Designing a nanobody against chaperonin Cpn10

How does a protein grip a surface where charged side chains lie among small hydrophobic patches? Water already solvates those charges well, so a binder must offer something in return for covering them. This is the problem posed by a site of strands and loops on chaperonin Cpn10 from Callevirus.

Target sequence: MKILGDRIMIKPYKENTVDEGSGMTFRPDDDNIPSAVVVMVSEELKSKGEFVNIPEVGDKVFYVRPREKGKCQYEDKDHYIIPIANIVAIL

Starting nanobody sequence: QVQLQESGGGLVQAGGSLRLSCAASGSSISGNYMGWYRQAPGKQREFVAISLTKSTHYAGSVKGRFTISRDNAKNTVYLQMNSLEPEDTAVYYCNVLEDEVAYWGQGTQVTVSA

Modelled complex:
């Protein structure tokens, strides 16, 4: 698979917050900016030199959900192809 | 509840090797994304290596020196670290993405002396 244009493939995730001392399990608030791991980056993004802070595969990022879902199957799991402009932080 | 236990850290001279282990319980590593991240004192945690189901990817600074691998029967992921340099000194964390939830181990200290 090869990503085209100014896009990257991400796998969304939530941080697991577990209070081991109390035995209670807490989950992150859904109001937080969503997180993902970068799984694939367009070769075009790397070669153009137009962007200075392109995430690399394996980076964890905050992103803004795109208006349209770019859902795809990759290695038998749901992934999303989104514009790089939707990435707001590299963690 | 998924739990990860890192081991195999320690003190090693520059040029040496270490093999880190990350034993998982509460979930199978088969079919899940497994990763290694590290954090040096006063720095942000950074990516080291990730194993997807069939492919692997490495940070540029460790490519050719580090190898991530799996043993599904032991439910364990490994990081073989060769040609270690003082800049590799950090706490190394194992990570799994299971059902879109990230789980982390407690970390294992790696110290590389000049």
């Amino acid at each position: 698979m090869k990503i085209l244009g100014d896009r990257i493939m991400i796998k969304p995730y939530k941080e697991n917050t577990v209070d081991e001392g109390s035995g209670m399990t807490f989950r992150p608030d859904d109001d937080n900016i969503p997180s993902a791991v970068v799984v694939m980056v367009s070769e075009e993004l790397k070669s153009k030199g137009e962007f200075v802070n392109i995430p690399e595969v394996g980076d964890k990022v905050f992103y803004v959900r795109p208006r349209e879902k770019g859902k795809c199957q990759y290695e038998d799991k749901d992934h999303y192809i989104i514009p790089i402009a939707n990435i707001v932080a590299i963690l | 509840q998924v739990q990860l236990q890192e081991s195999g850290g320690g003190l090693v001279q520059a040029g040496g090797s270490l093999r880190l282990s990350c034993a998982a319980s509460g979930s199978s590593i088969s079919g899940n994304y497994m990763g290694w991240y590290r954090q040096a004192p006063g720095k942000q945690r950074e990516f080291v290596a990730i194993s997807l189901t069939k492919s692997t990817h490495y940070a540029g600074s460790v490519k050719g020196r580090f190898t991530i691998s799996r043993d599904n029967a032991k439910n364990t992921v490994y990081l073989q670290m060769n040609s270690l340099e003082p800049e590799d000194t950090a706490v190394y964390y194992c990570n799994v993405l299971e059902d879109e939830v990230a789980y982390w181990g407690q970390g294992t200290q790696v110290t590389v002396s000049a």

Residues are numbered sequentially along each chain, without an antibody numbering scheme, and CDR1, CDR2 and CDR3 are the nanobody's variable loops. Every effect described rests on a model's rating of a predicted interface, so structures and outcomes alike are computed, not measured. Each design is made from, and compared with, the best so far, called the working design. At first this is the starting nanobody, which the model cannot place reliably on the target.

1. What happens when the binder takes N32D, T53P, E98D and A102R, spread over all three loops? Prediction: The set is expected to reduce affinity. Neither version has a dependable position on the target, so contacts cannot explain the loss, and the swaps are dropped.

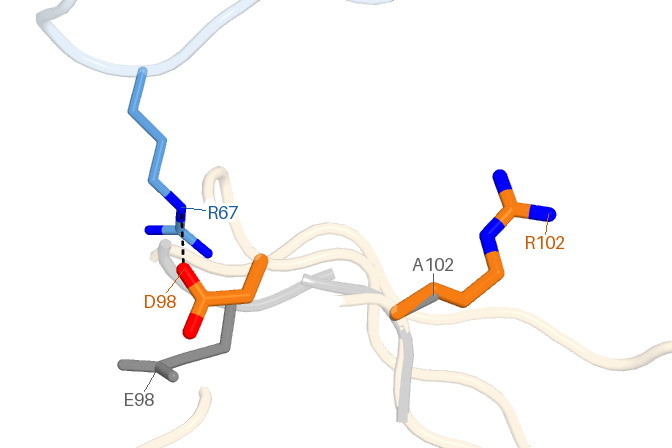
Binder swaps A102R and E98D near target Arg67, with the old binder laid onto the new pose, old side chains in gray, new ones in orange and target residues in blue. Here and below, any dashes link polar atoms that lie close in one sampled model; the text goes by what most predictions agree on, which may be fewer bonds.

2. Does L52I, which moves a side-chain branch closer to the CDR2 backbone, make a difference? Prediction: It is disfavored by the calculation. The binder's placement remains uncertain, leaving no structural explanation, and its Leu52 stays.

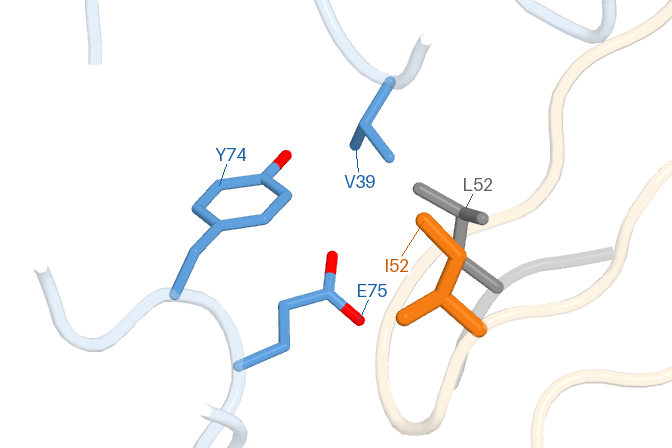
Binder swap L52I beside target Val39, Tyr74 and Glu75.

3. How does the binder fare with Y33L in CDR1, T53R and K54R in CDR2, and L97V in CDR3? Prediction: Together they are predicted to diminish binding. Trimming two side chains and introducing arginines yields no trustworthy complex, and no single swap can be blamed.

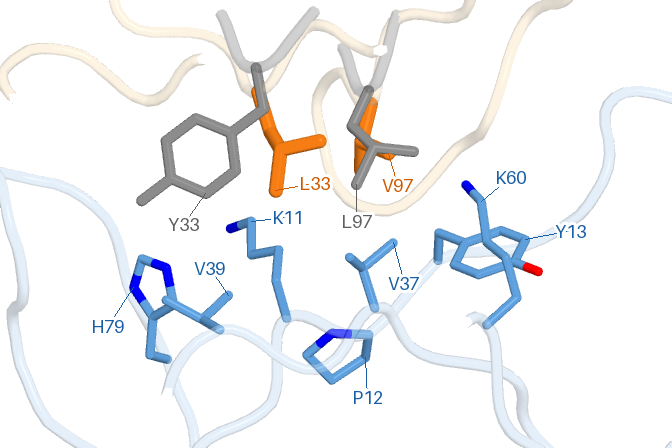
Binder swaps Y33L and L97V among target residues including Lys11, Tyr13 and His79.

4. What about L52Y, which puts an aromatic ring in CDR2? Prediction: This swap is expected to reduce affinity. Again there are no reliable contacts to interpret, and the starting sequence remains the working design.

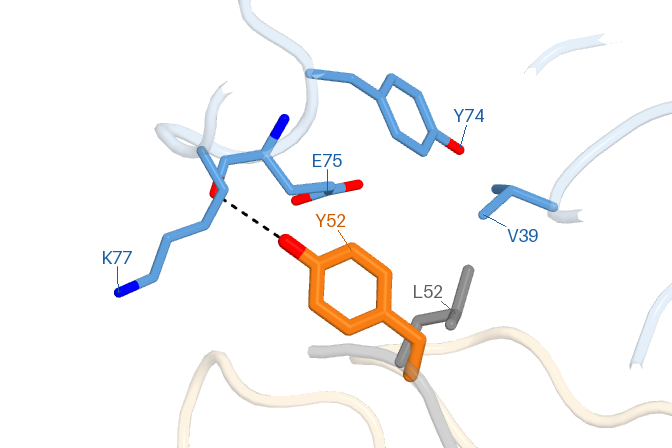
Binder swap L52Y with target Val39, Tyr74, Glu75 and Lys77.

5. What follows from A102D, which gives CDR3 another negative charge? Prediction: It is predicted to boost binding greatly. The previously unsettled binder now takes a defined position. Its Asp102 rests against target Tyr13, makes a backbone-to-backbone hydrogen bond with target Lys14, and forms a salt bridge with target Lys60. Alanine cannot supply that charge pairing, which plausibly anchors the loop. This becomes the working design.

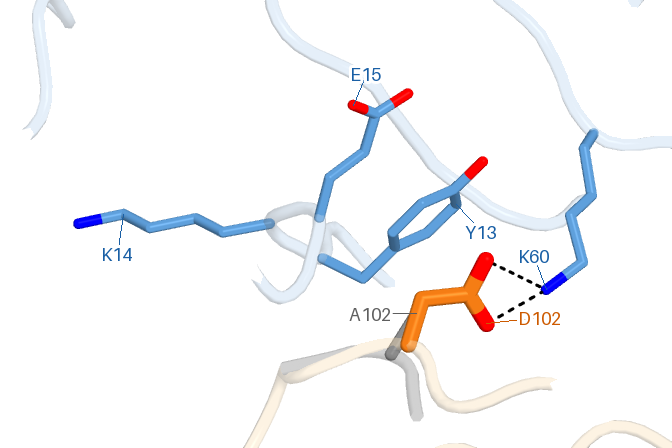
Binder swap A102D with target Tyr13, Lys14, Glu15 and Lys60.

6. Does adding a side chain in CDR1 through G31N matter? Prediction: Expected affinity is essentially unchanged. Glycine and asparagine both hydrogen-bond to target Lys77 through their backbone, so the side chain seems to add little. The binder keeps Gly31.

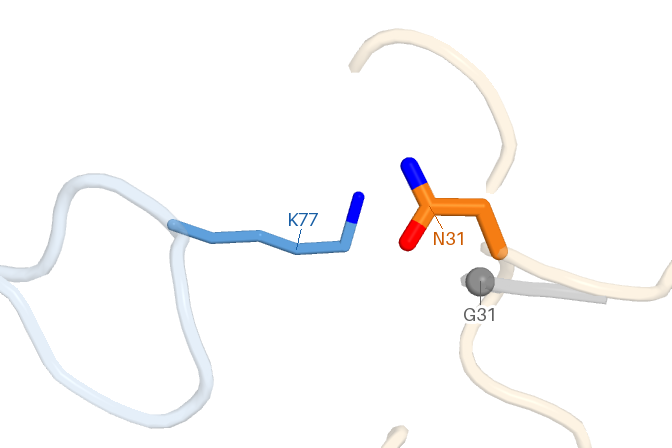
Binder swap G31N next to target Lys77.

7. What comes of pairing I50Y and T53N in CDR2 with E100D and D102N in CDR3? Prediction: The calculation strongly disfavors the combination. In the working design, binder Ile50 grazes target Val37 and Gly58, binder Thr53 hydrogen-bonds to target Glu75, and binder Glu100 and Asp102 form salt bridges with target Lys11 and Lys60, respectively. Afterward no reliable placement remains. Shortening one acid and neutralizing the other may be responsible, but the CDR2 swaps could also contribute.

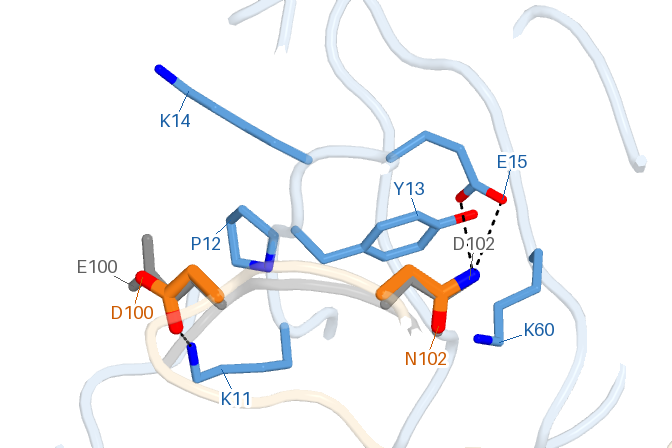
Binder swaps D102N and E100D near target Lys11, Tyr13, Lys14 and Lys60.

8. How does K54R, an exchange of positive residues in CDR2, turn out? Prediction: Computed binding stays about level. Either residue lies against target Glu75, bonds to it through the backbone and forms a salt bridge with target Asp76. The two appear interchangeable here, and binder Lys54 is retained.

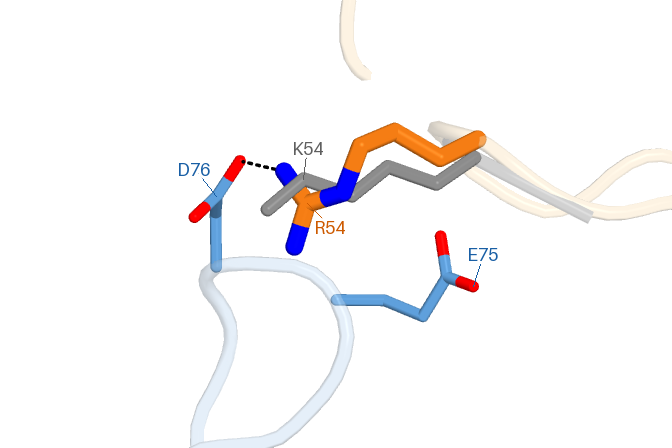
Binder swap K54R beside target Glu75 and Asp76.

9. What if the binder receives Y33A, H57Q, D102N and Y103D? Prediction: These swaps are expected to reduce affinity sharply. Beforehand, binder Tyr33 sits against target Glu75, Lys77 and His79, hydrogen-bonding to the last, while binder His57 meets target Val57 and binder Tyr103 meets target Asn16. The new design has no dependable position. It gives up three rings along with the charge facing target Lys60, and these losses cannot be separated.

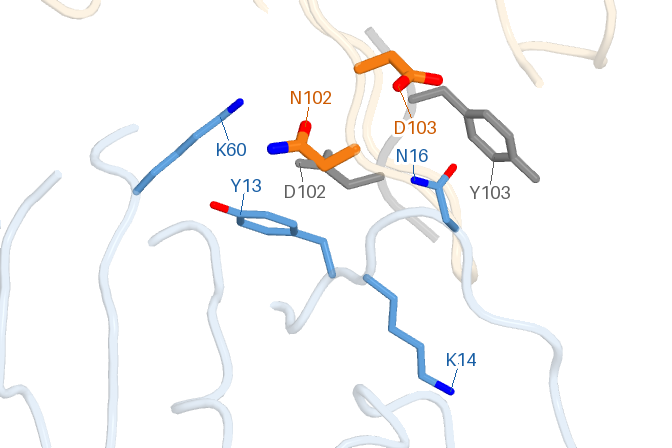
Binder swaps D102N and Y103D with target Tyr13, Lys14, Asn16 and Lys60.

10. What does D102F do alone, trading a CDR3 acid for a hydrophobic ring? Prediction: It is predicted to diminish binding greatly. Phenylalanine could in principle lie against target Tyr13, but it cannot form a salt bridge with target Lys60, and the model no longer settles on a complex. This single swap shows that the position matters, probably through charge, size or both.

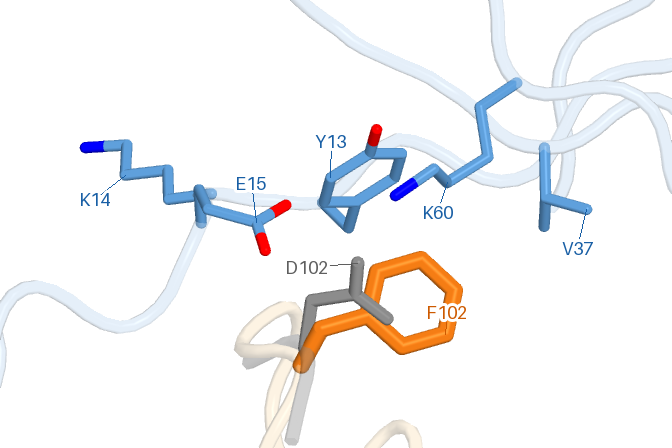
Binder swap D102F among target Tyr13, Lys14, Glu15, Val37 and Lys60.

11. How is V101E, which places an acid between two others in CDR3, received? Prediction: The calculation disfavors it. Binder Val101 nestles against target Asn16, whereas glutamate only brushes target Lys14 and Asn16. The swap seems to surrender packing without gaining a salt bridge, so a nearby lysine does not guarantee a useful pairing.

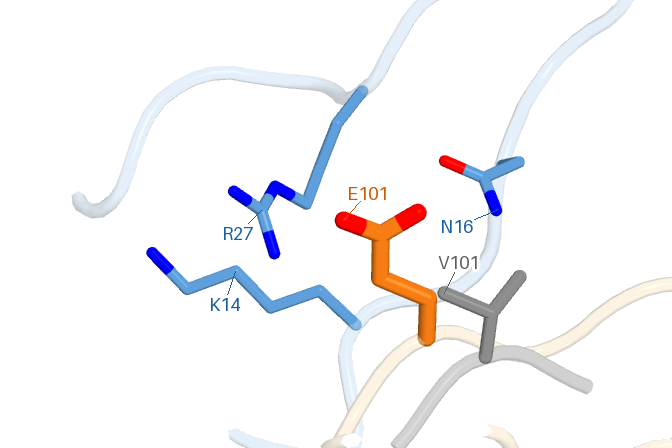
Binder swap V101E with target Lys14, Asn16 and Arg27.

12. Where do the hydrophobic swaps A59L, N95I, L97M and D102I lead? Prediction: A large drop in affinity is expected. In the working design, binder Ala59 has no lasting contact, binder Leu97 leans on target Tyr13, and binder Asn95 and Asp102 both engage target Lys60. The swaps leave the placement uncertain, perhaps because that lysine loses these polar partners, though no swap is tested alone.

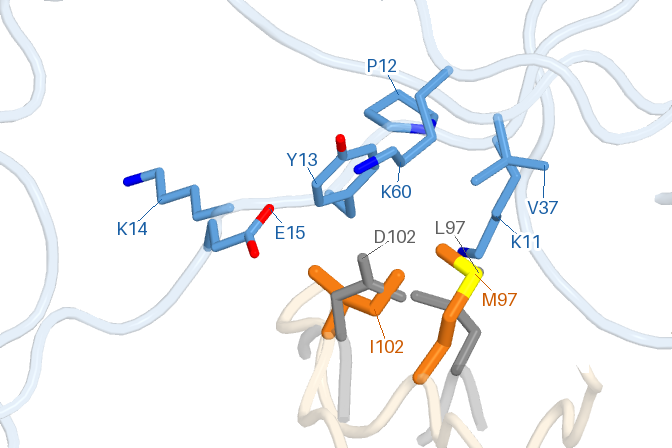
Binder swaps D102I and L97M near target Lys11, Tyr13, Lys14 and Lys60.

13. What is the effect of I50Q, T53E and K54N in CDR2, together with D102E? Prediction: The set is heavily disfavored by the calculation. No convincing complex remains. Glutamate preserves the charge at binder position 102, although its extra length may fit poorly. Meanwhile T53E brings an acid toward target Glu75, and K54N removes the charged partner of target Asp76. Any of these could account for the result.

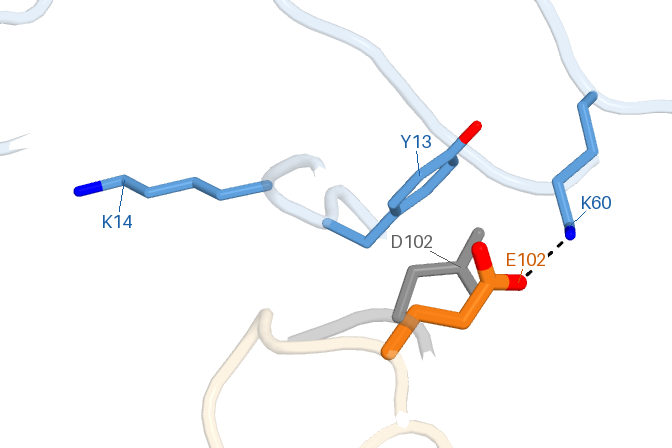
Binder swap D102E with target Tyr13, Lys14 and Lys60.

14. How does CDR2 respond to T53H by itself? Prediction: The swap is expected to reduce affinity greatly. Binder Thr53 hydrogen-bonds to target Glu75 through both backbone and side chain, while histidine merely rests against it. Binder Tyr33 also trades its packing against target Glu75 and Lys77 for target Val39, which binder Leu52 no longer presses on. The bulky ring probably disturbs the seating of both loops.

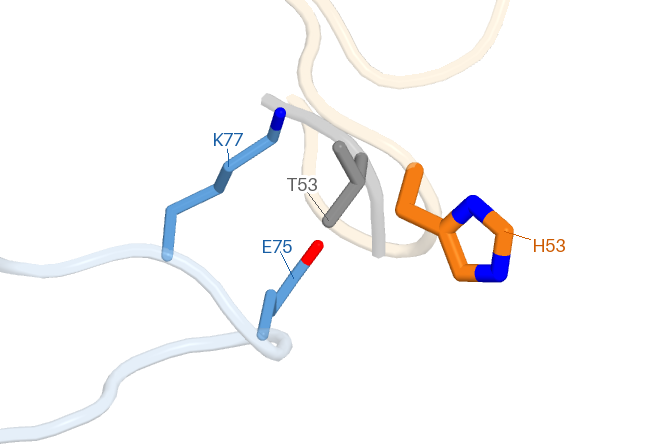
Binder swap T53H beside target Glu75 and Lys77.

15. What results from G31N and M34V in CDR1, with T53I and S55T in CDR2? Prediction: The combination is expected to enhance affinity. Binder Ile53 lacks threonine's hydroxyl but keeps the backbone hydrogen bond to target Glu75, and it packs against that residue and target Lys77. Binder Thr55 only skims target Glu75, losing serine's hydrogen bonds, and binder Leu52 and Lys54 stop packing there. Binder Tyr33 switches from packing to hydrogen bonding with the same glutamate, and binder Ile50 settles onto target Gly58. Binder Asn31 keeps the backbone bond to target Lys77, while binder position 34 has no persistent contact before or after. Packing along the carbon stems of charged side chains may explain the gain, but the credit belongs to the group. All four swaps enter the working design.

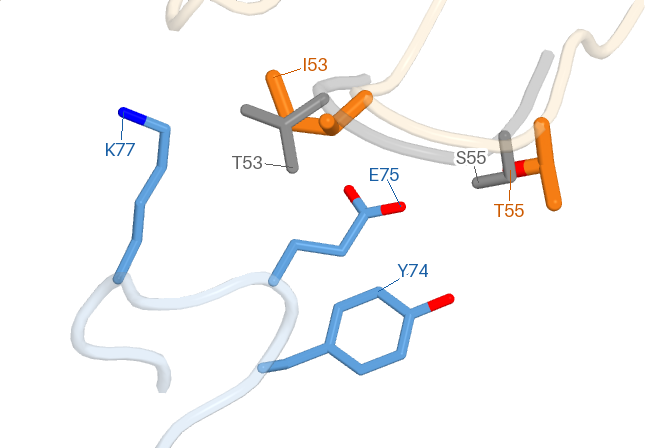
Binder swaps T53I and S55T with target Tyr74, Glu75 and Lys77.

16. What do I53L and K54N in CDR2, plus L97F and D102Y in CDR3, bring? Prediction: They are predicted to diminish binding severely. Binder Leu97 had been lying against target Lys11 and Tyr13, and now the whole placement is in doubt. Larger rings may crowd this patch, and losing the acid echoes D102F, though the CDR2 swaps may share responsibility.

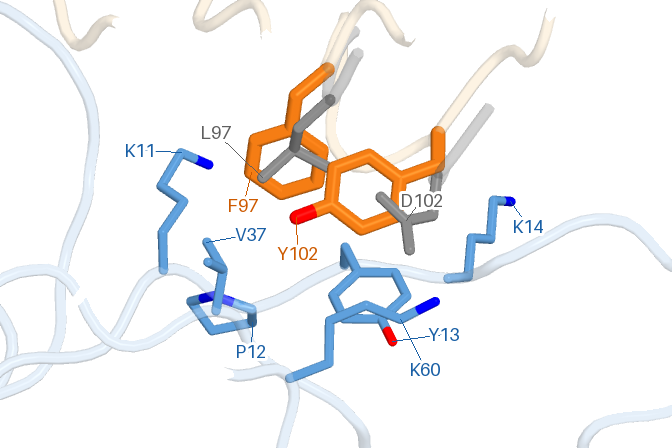
Binder swaps D102Y and L97F near target Lys11, Tyr13, Lys14 and Lys60.

17. Does N31D, which adds a negative charge to CDR1, shift the balance? Prediction: The calculation is about indifferent. Aspartate makes the same backbone hydrogen bond to target Lys77 as asparagine, and no salt bridge appears. The side chain again seems unimportant, and binder Asn31 stays.

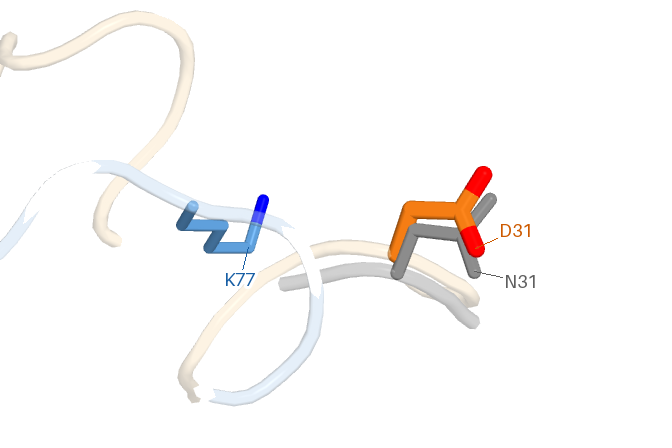
Binder swap N31D next to target Lys77.

18. What happens when I53T, T55S and D102A restore three starting residues, alongside E98D? Prediction: The set is expected to reduce affinity greatly. Binder Thr53 and Ser55 recover their hydrogen bonds to target Glu75, and binder position 98 still has no stable partner. Binder Ala102 keeps its contact with target Tyr13 and pairs backbones with target Lys14 and now Asn16, but the salt bridge to target Lys60 is gone. Binder Ile50 and Leu97 also lose their packing against target Gly58 and Lys11, respectively. Given design 5, the missing charge is a likely contributor, although it is not isolated here.

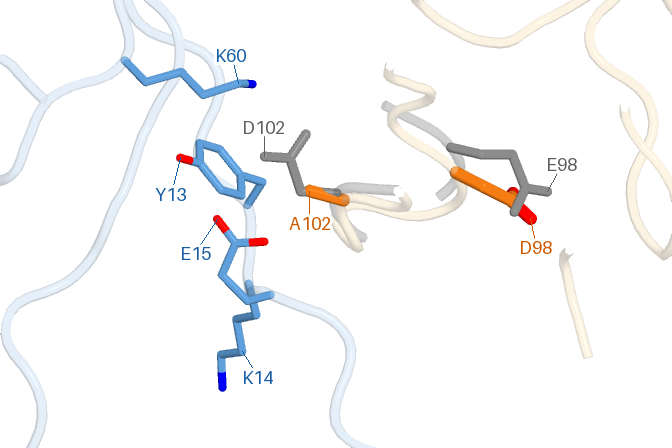
Binder swaps D102A and E98D with target Tyr13, Lys14, Glu15 and Lys60.

The best overall is design 15, which carries G31N, M34V, T53I, S55T and A102D. It is predicted to bind far better than the starting nanobody, with moderate confidence in the modelled interface.

Final sequence: QVQLQESGGGLVQAGGSLRLSCAASGSSISNNYVGWYRQAPGKQREFVAISLIKTTHYAGSVKGRFTISRDNAKNTVYLQMNSLEPEDTAVYYCNVLEDEVDYWGQGTQVTVSA

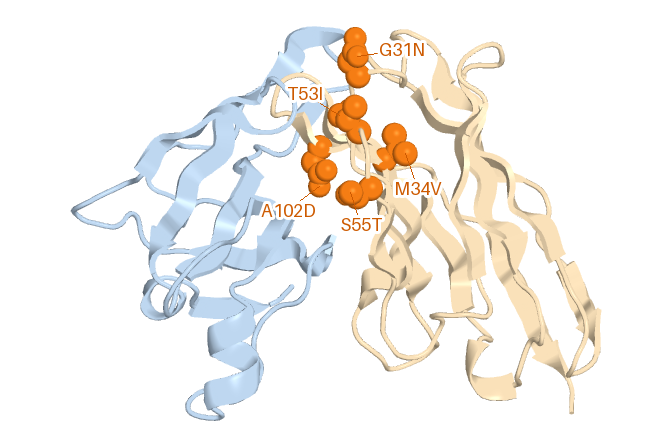
The whole final complex, with the target in pale blue, the binder in pale orange and the side chains that differ from the start as orange spheres.

What does this target want from a binder? Above all, the predictions favor aspartate at binder position 102, where a short acid pairs with target Lys60 while the backbone bonds to target Lys14. Around it, binder Asn95 and Trp104 also meet target Lys60, binder Glu100 pairs with target Lys11, binder Leu97 covers target Lys11 and Tyr13, and binder Val101 and Tyr103 lie against target Asn16.

At target Glu75, Lys77 and His79, the favored design offers the ring and hydroxyl of binder Tyr33, plus backbone hydrogen bonds from binder positions 31, 53 and 54. Position 53 appears to suit a side chain branched near the backbone, either threonine or, with its companion swaps, isoleucine. Position 54 accepts lysine or arginine, and position 31 accepts glycine, asparagine or aspartate. Binder Phe47, Ile50 and His57 add packing over target Val57 and Gly58.

The predictions argue against replacing binder Asp102, putting histidine at position 53, or trading the packing of Val101 for an acid. They favor added negative charge where it forms a salt bridge, and give it no reward for merely lying near a lysine.